The target was cytidine deaminase from bacteria.

Target sequence: MLEAARAALENAYSPYSSIRVAAAVLTGSGQIYAGCNIENSSYSLTICAERSCLFHALVHGEREFKAMAIITDSEQVTSPCGACRQVLAEFAPQMPIIFANPQGERLFSVDQLLPAQFTLQK

Starting binder, a minibinder: SSVERLERLLDEVAPIVVESFREDRRRRNGDGDDDDDDDDDDDDRRIVREFFAAVIAAFRAMAS

Folding the sequences together gives this model.
């Protein structure tokens, strides 16, 4: 697990920001999936580490998500971006997240990050 | 204080995740088990803490 998270950080593709982010998710089956940010020159096409990590688990059939760790080498990044919050809220609205940067660790829940989530209410 | 703060975060988060695993077992089993799930809870607690310990190790590798 540690090696997978570090490998994901090293494999981040960030030529435009130079900011590397990796994420790992613990699923309900006890499996761990990792991802990293994959930037694009058209920034709206960038895939964040949280999404690549979650999508990695989803294509393996996982649907229950228990915890996520997000790791970055940048002091400037202190929380997940808004698009990632909406995607995380779709699948794991109450999942706890530990976010780590060089200055320390912070605990969030997805509900805290997106308190007025866009939904198609029924 | 940083080590102690992280341990407090783990203490705060572990019960939440353990309860989520417990609810999953209830759904799969479909019954209201008695409280003999102690071994499963201990295993889940260990898994959660070990999962987040990888975050600590990765953070230490990134910190100057």
């Amino acid at each position: 697990m540690l090696e997978a998270a570090r490998a994901a950080l090293e494999n981040a593709y960030s030529p435009y920001s130079s900011i590397r982010v990796a994420a790992a998710v613990l699923t309900g089956s006890g499996q761990i999936y990792a991802g990293c940010n994959i930037e694009n020159s058209s920034y709206s096409l960038t895939i964040c580490a949280e999404r690549s990590c979650l999508f990695h688990a989803l294509v393996h059939g996982e649907r229950e998500f228990k915890a996520m760790a997000i790791i970055t080498d940048s002091e400037q990044v202190t929380s997940p971006c808004g698009a990632c919050r909406q995607v995380l809220a779709e699948f794991a609205p109450q999942m706890p997240i530990i976010f780590a940067n060089p200055q320390g660790e912070r605990l969030f829940s997805v509900d805290q990050l997106l308190p007025a989530q866009f939904t198609l209410q029924k | 204080s940083s080590v102690e703060r992280l341990e407090r975060l783990l203490d705060e988060v572990a019960p939440i995740v353990v309860e989520s695993f417990r609810e999953d077992r209830r759904r799969r089993n479909g019954d209201g088990d008695d409280d003999d799930d102690d071994d499963d809870d201990d295993d889940d607690r260990r898994i959660v803490r070990e999962f987040f310990a990888a975050v600590i190790a990765a953070f230490r590798a990134m910190a100057s």

Every structure and every outcome below was computed by a model, not measured; the effects are likely, but none has been verified.

With I47->V, the binder was predicted to bind the target less tightly than the starting design, which stayed the incumbent. I47 sat on the binder's second helix, against L26 of the target. The model gave no reliable placement for V47, so its contacts could not be compared. Valine is also greasy but smaller, and a likely reason is that it filled the space beside L26 less well.

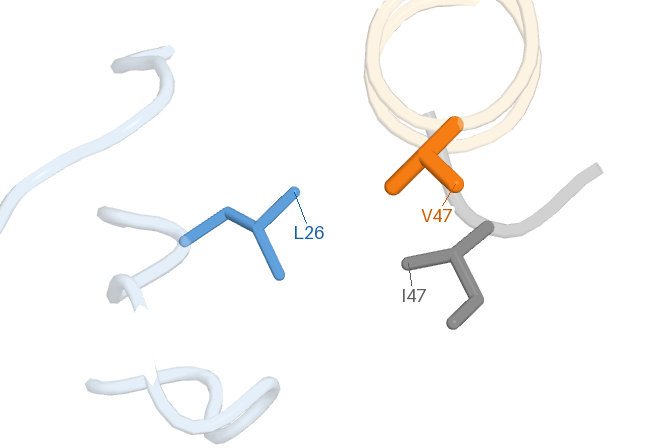
Binder I47->V in close-up, with the old side chain in gray, the new one in orange and target residue L26 in blue. Only one of the repeated predictions is pictured each time, with dashes for its possible hydrogen bonds; only those that persist from model to model count as bonds in the text.

Checked E50->R in silico; it looked like a binder upgrade, and the variant became the incumbent. E50, on the second helix, had made only marginal contact with target M1. R50 reached the backbone of target G30 with a side-chain hydrogen bond. Elsewhere, binder R5 gained a salt bridge with target E105, while V17 lost its contact with P96. The longer, positively charged side chain probably helped through the new bond, though the shifts elsewhere may have contributed.

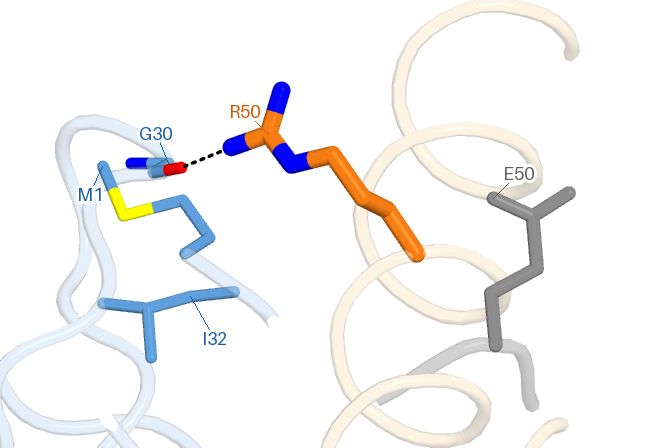
Binder E50->R in close-up, with target residues M1, G30 and I32.

Against the target, the F21->L/R50->E form was predicted to perform far worse than the incumbent, which was kept. F21, on the first helix, had packed against target L26, G28 and K66; L21 held no lasting contact. E50 also lost the bond to G30's backbone, and the whole pose moved, breaking the salt bridge between binder R5 and target E105. The second replacement only restored the original residue, so the size of the drop suggests that L21 did harm too, perhaps because leucine lacks phenylalanine's broad aromatic ring.

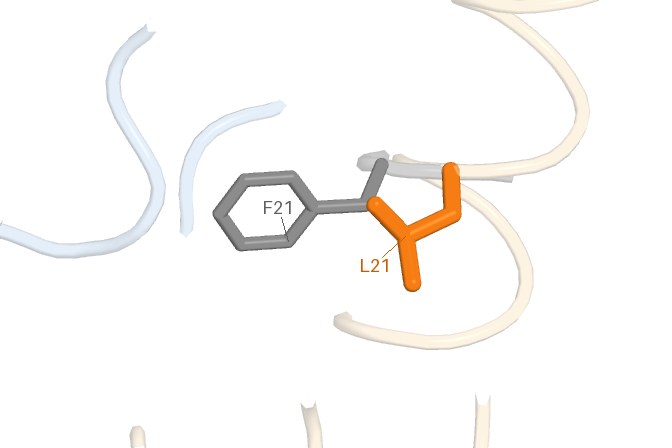
Binder F21->L in close-up, with the old binder laid onto the new pose and no target residue near enough to be drawn.

In the R5->K/V55->P variant, the binder's predicted hold on the target was much weaker, and the incumbent stayed. R5, on the first helix, had formed a salt bridge with target E105; V55, on the second, had packed against target A69. Neither new residue was placed with confidence. Lysine keeps the positive charge, whereas proline tends to break a helix, so P55 is the likelier culprit. The pair was not separated, however, and that remains an inference.

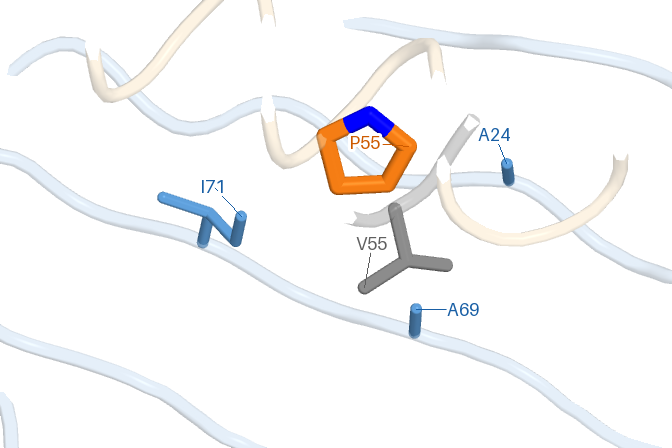
Binder V55->P in close-up, with target residues A24, A69 and I71.

The A54->E/F59->Y variant was predicted to engage the target more strongly than the incumbent did, and it took over that role. Both positions lay on the second helix. A54 had touched only target L2; the side chain of E54 packed along L2, E3 and A4 and hydrogen-bonded to the backbone of the target's first residues, from L2 to A5. Y59 kept the packing of F59 on target I71 and A100 and added a side-chain hydrogen bond to the backbone of N101. Added polar reach probably explains the gain, but the share owed to each replacement is unknown.

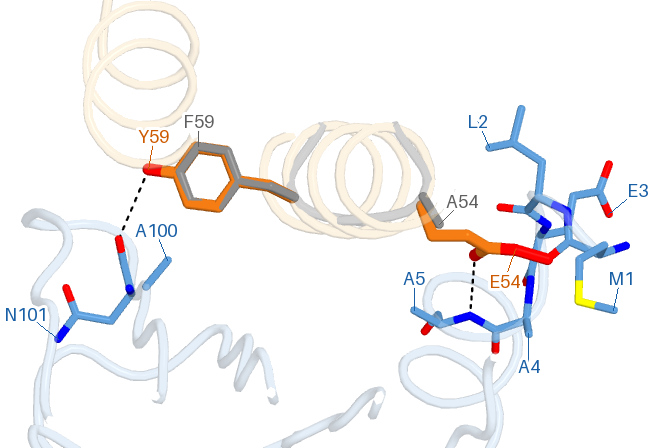
Binder A54->E and F59->Y in close-up, with target residues M1, L2, E3, A4, A5, A100 and N101.

With S20->E/F51->Y, the binder was expected to bind much less tightly, so the incumbent was retained. S20, on the first helix, had hydrogen-bonded to target K66 through both its backbone and its side chain. F51, on the second helix, had been buried among target A24, V25, L26, I32, A67 and M68. Neither E20 nor Y51 had a trustworthy pose. Tyrosine's hydroxyl may have suited that greasy pocket poorly, but the two effects cannot be told apart.

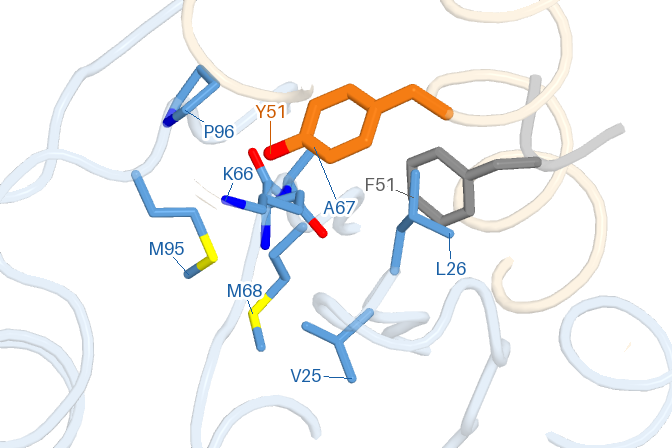
Binder F51->Y in close-up, laid onto the earlier design's pose, with target residues V25, L26, K66, A67, M68, M95 and P96.

With E12->R/D43->R/A63->L, the binder was predicted to bind the target more tightly, and this variant became the incumbent. Positions 12, on the first helix, and 43, on the second, had no steady contact with the target before or after. Near the end of the second helix, A63 had none either, but L63 packed against target D73. Binder R5 also gained a side-chain hydrogen bond to the backbone of target P102, while V13 lost P96. The larger side chain at 63 may have helped; the three replacements were never tested singly.

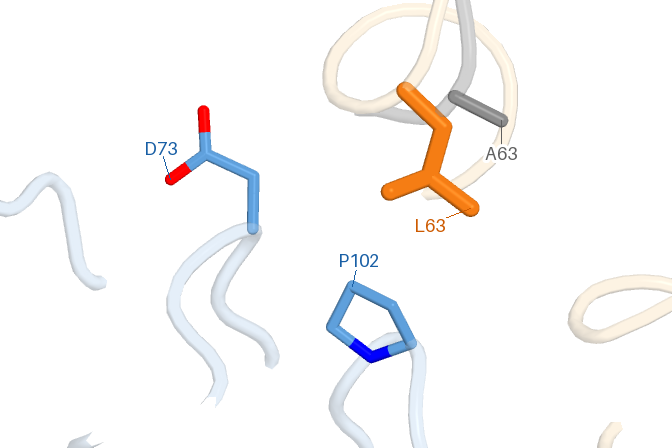
Binder A63->L in close-up, with target residues D73 and P102.

Checked D40->L in silico; it looked like a wash, and the incumbent was kept. Position 40, at the start of the second helix, had no steady contact with the target as aspartate and none as leucine. Swapping charge for grease there probably mattered little because the side chain faced no part of the target.

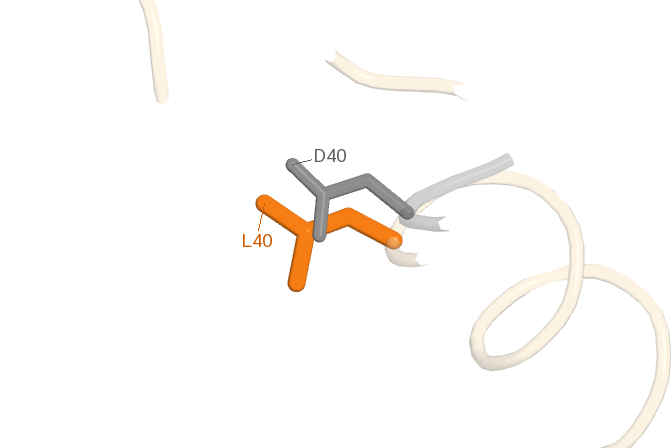
Binder D40->L in close-up, with no target residue near enough to be drawn.

Against the target, the F21->I/Y59->F/M62->L form was predicted to perform far worse than the incumbent, which stayed in place. I21 lost the packing of F21 on target L26, G28 and K66. F59 still packed on I71, A100 and N101 but gave up the hydrogen bond to N101's backbone. L62 kept target L9 and gained R6, but lost I71, T72 and D73. Binder S20's backbone bond to K66 went as well. The loss of the aromatic ring at 21 is a plausible cause, though the other two replacements may share the blame.

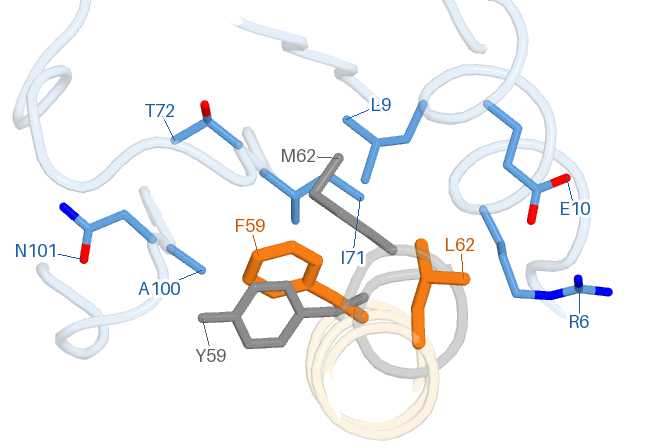
Binder Y59->F and M62->L in close-up, with target residues R6, L9, E10, I71, T72, A100 and N101.

In the S2->P/D39->A variant, the binder's predicted hold on the target was essentially unchanged, and the incumbent remained. S2, at the start of the first helix, had only brushed target N101 and P102; P2 packed against P102. Position 39 had no steady contact in either form. The extra contact at the helix end brought no visible benefit, and the contacts do not say why.

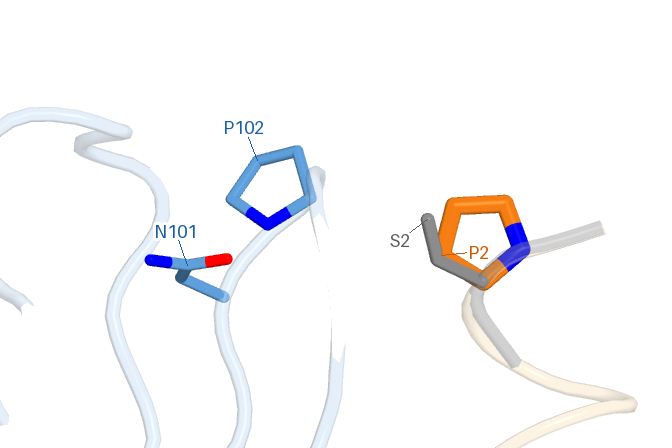
Binder S2->P in close-up, with target residues N101 and P102.

The D36->E variant was predicted to engage the target about as strongly as the incumbent did, so nothing was carried forward. D36 lay in the loop between the helices, without steady contact with the target, and E36 found none. The replacement kept the negative charge and added only a little length, which fits the absence of any clear effect.

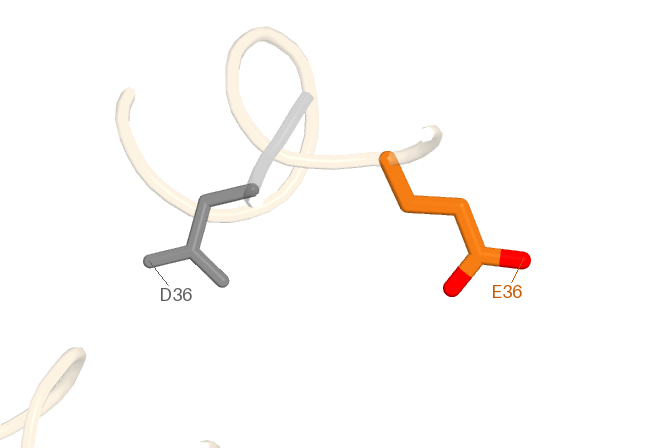
Binder D36->E in close-up, with the old binder laid onto the new pose and no target residue near enough to be drawn.

With F21->W/F51->V/V55->Q, the binder was expected to bind much less tightly, and the incumbent was kept. F21 had packed on target L26, G28 and K66, F51 on A24, V25, L26, I32 and A67, and V55 on A69. None of the new side chains had a dependable pose. Tryptophan is bulkier, valine smaller, and glutamine polar where V55 had been greasy, so any of these mismatches could have hurt. The result does not rank them.

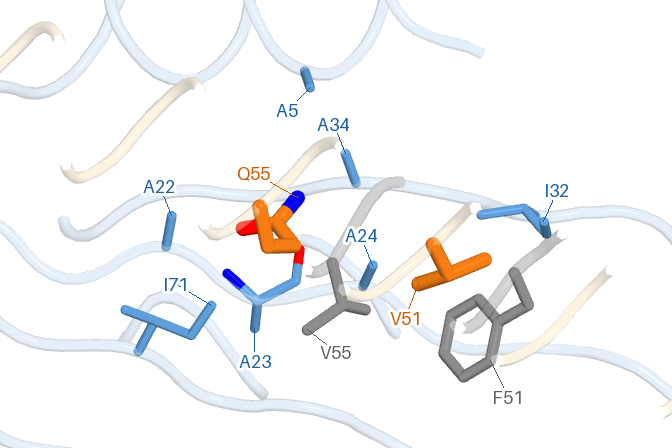
Binder F51->V and V55->Q in close-up, with target residues A5, A22, A23, A24, I32, A34 and I71.

With S20->P, the binder was predicted to bind the target much less tightly, and the incumbent stayed. Here the replacement stood alone. S20 had held target K66 by backbone and side-chain hydrogen bonds; P20 had no steady contact. The pose shifted, and binder R5 lost its grip on E105 and P102. New contacts, including a salt bridge between binder D44 and target K66, did not make up for this. Proline has no side-chain hydroxyl and sits badly within a helix, a likely reason for the large drop.

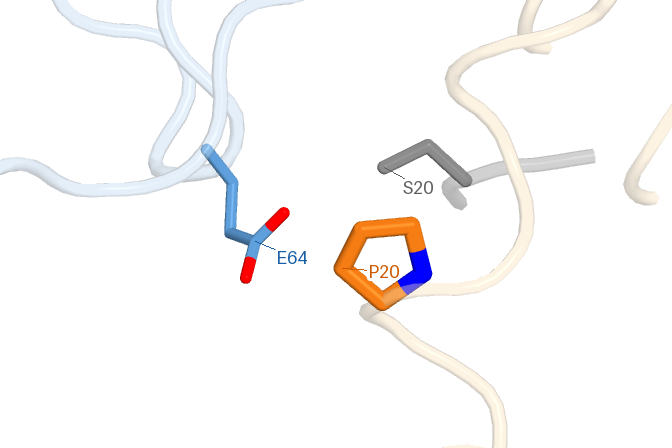
Binder S20->P in close-up, with the old binder laid onto the new pose and target residue E64.

Checked S2->P/D31->P in silico; it looked like a wash, and the incumbent was unchanged. P2 again packed against target P102, where S2 had made only slight contact with N101 and P102. Position 31, in the loop between the helices, had no steady contact as aspartate or as proline. The loop apparently tolerated the more rigid residue.

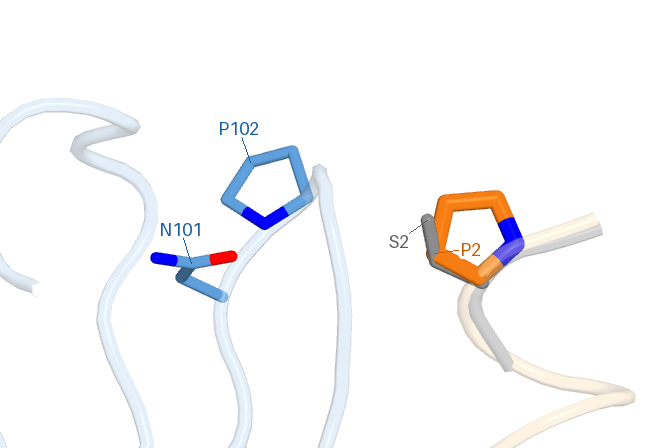
Binder S2->P, made alongside D31->P, in close-up with target residues N101 and P102.

Against the target, the S2->P/D38->R form was predicted to perform on a par with the incumbent, which was kept. P2 met P102 as before. Position 38, at the start of the second helix, had no steady target contact in either form. Even a reversal of charge there made no clear difference, probably because the side chain had no partner on the target.

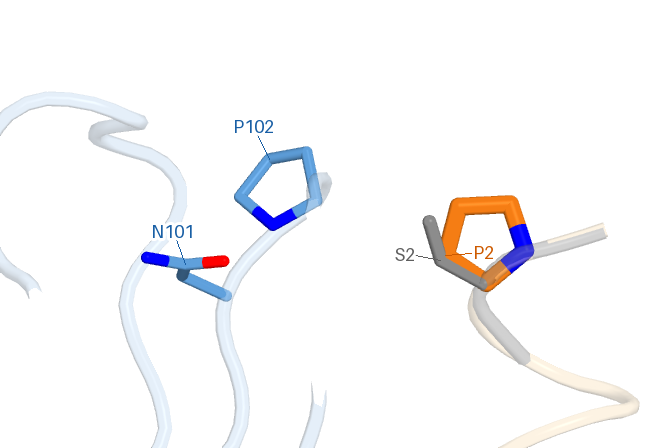
Binder S2->P, made alongside D38->R, in close-up with target residues N101 and P102.

In the L9->Q/R50->Y/L63->A variant, the binder's predicted hold on the target was much weaker, and the incumbent remained. On the first helix, L9 had packed on target E105 and R106; Q9 packed on E105 and L107. Y50 packed on L2 and I32, where R50 had by then made only slight contact with I32. A63 lost D73, and binder R5 lost its contacts with P102 and E105. The smaller side chain at 63 and the polar one at 9 may both have cost something, but the contacts do not settle which mattered.

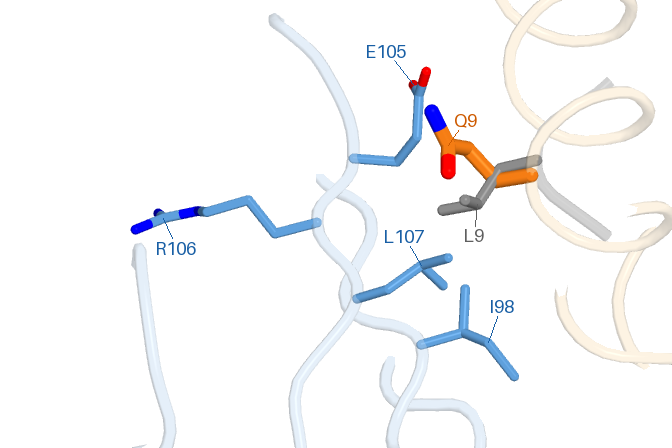
Binder L9->Q in close-up, with target residues I98, E105, R106 and L107.

The G32->L/D40->L variant was predicted to engage the target about as strongly as the incumbent did, and it was not carried forward. Neither G32, in the loop, nor D40 had steady contact with the target, and neither leucine gained any. Binder R28 picked up a salt bridge with target E64, yet no clear benefit followed; the contacts do not explain why.

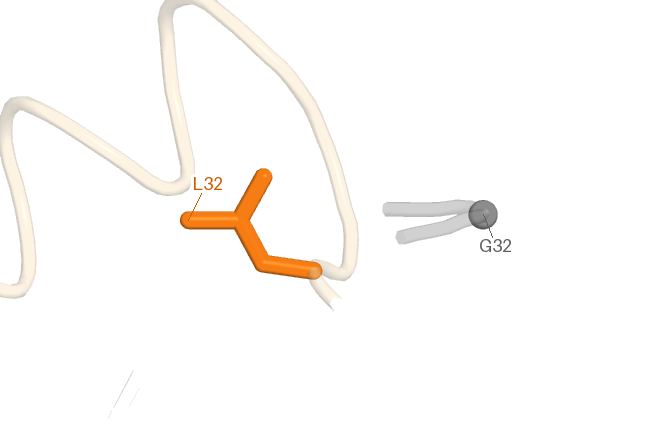
Binder G32->L in close-up, with the old binder laid onto the new pose and no target residue near enough to be drawn.

With L10->A/D34->E, the binder was expected to bind about as tightly as before, and the incumbent stayed. L10, on the first helix, had packed on target I98; the smaller A10 did not reach it. Binder L9 packed on I98 instead, which may have covered the loss. Position 34, in the loop, had no steady contact in either form.

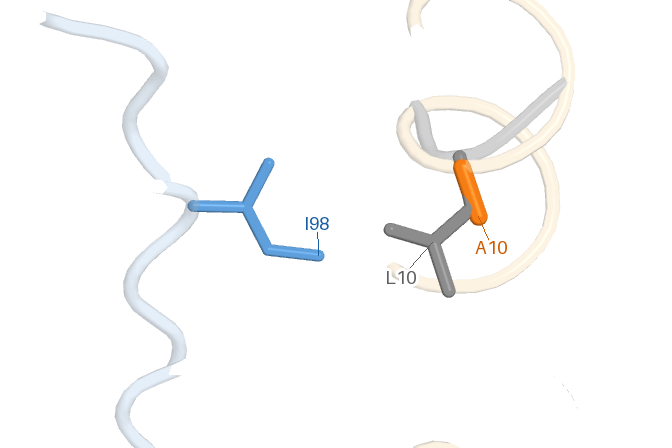
Binder L10->A in close-up, with target residue I98.

The overall best was therefore the E12->R/D43->R/A63->L variant, which also carried E50->R, A54->E and F59->Y. It was predicted to bind far better than the starting design.

Final binder: SSVERLERLLDRVAPIVVESFREDRRRRNGDGDDDDDDDDDDRDRRIVRRFFAEVIAAYRAMLS

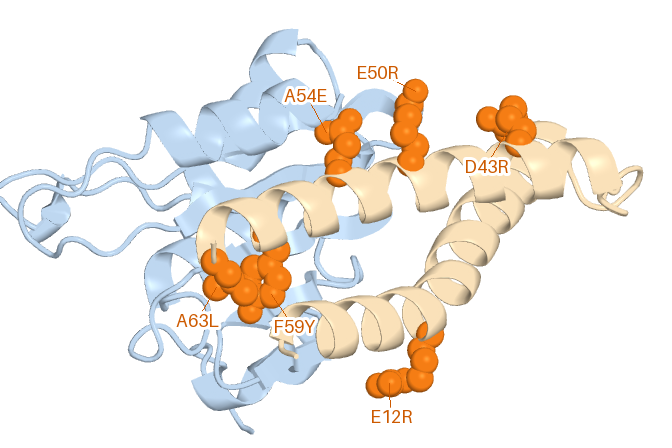
The whole final complex, with the target in pale blue, the binder in pale orange and the side chains that differ from the start shown as orange spheres.

For this target, the predictions favor a greasy core on the binder's second helix, facing the target's strands. Position 47 wants isoleucine rather than valine, the one swap there tested alone. Position 51 appears to want phenylalanine: tyrosine and valine both came with large losses, though always in company. Position 55 sits in the same core, where valine is the safer choice over proline or glutamine, with the same caution.

On the first helix, the predictions favor phenylalanine at 21, against L26, G28 and K66; leucine, isoleucine and tryptophan all appeared in much weaker variants. Serine at 20 suits K66, and proline there is the clearest thing to avoid, since it failed alone. Arginine at 5 pairs with the acidic E105 in the best design, but its one replacement was never isolated.

Around the edges, polar side chains that reach the target's backbone look useful: glutamate at 54 near the target's first residues, and tyrosine at 59 beside N101. Arginine at 50 was favored over glutamate, although its bond to G30 did not persist in later models. Leucine at 63, against D73, is promising but unproven by itself. The acidic loop and the start of the second helix tolerated the changes tried at 31, 32, 34, 36 and 38 to 40 with little predicted effect, so effort is better spent on the residues that touch the target.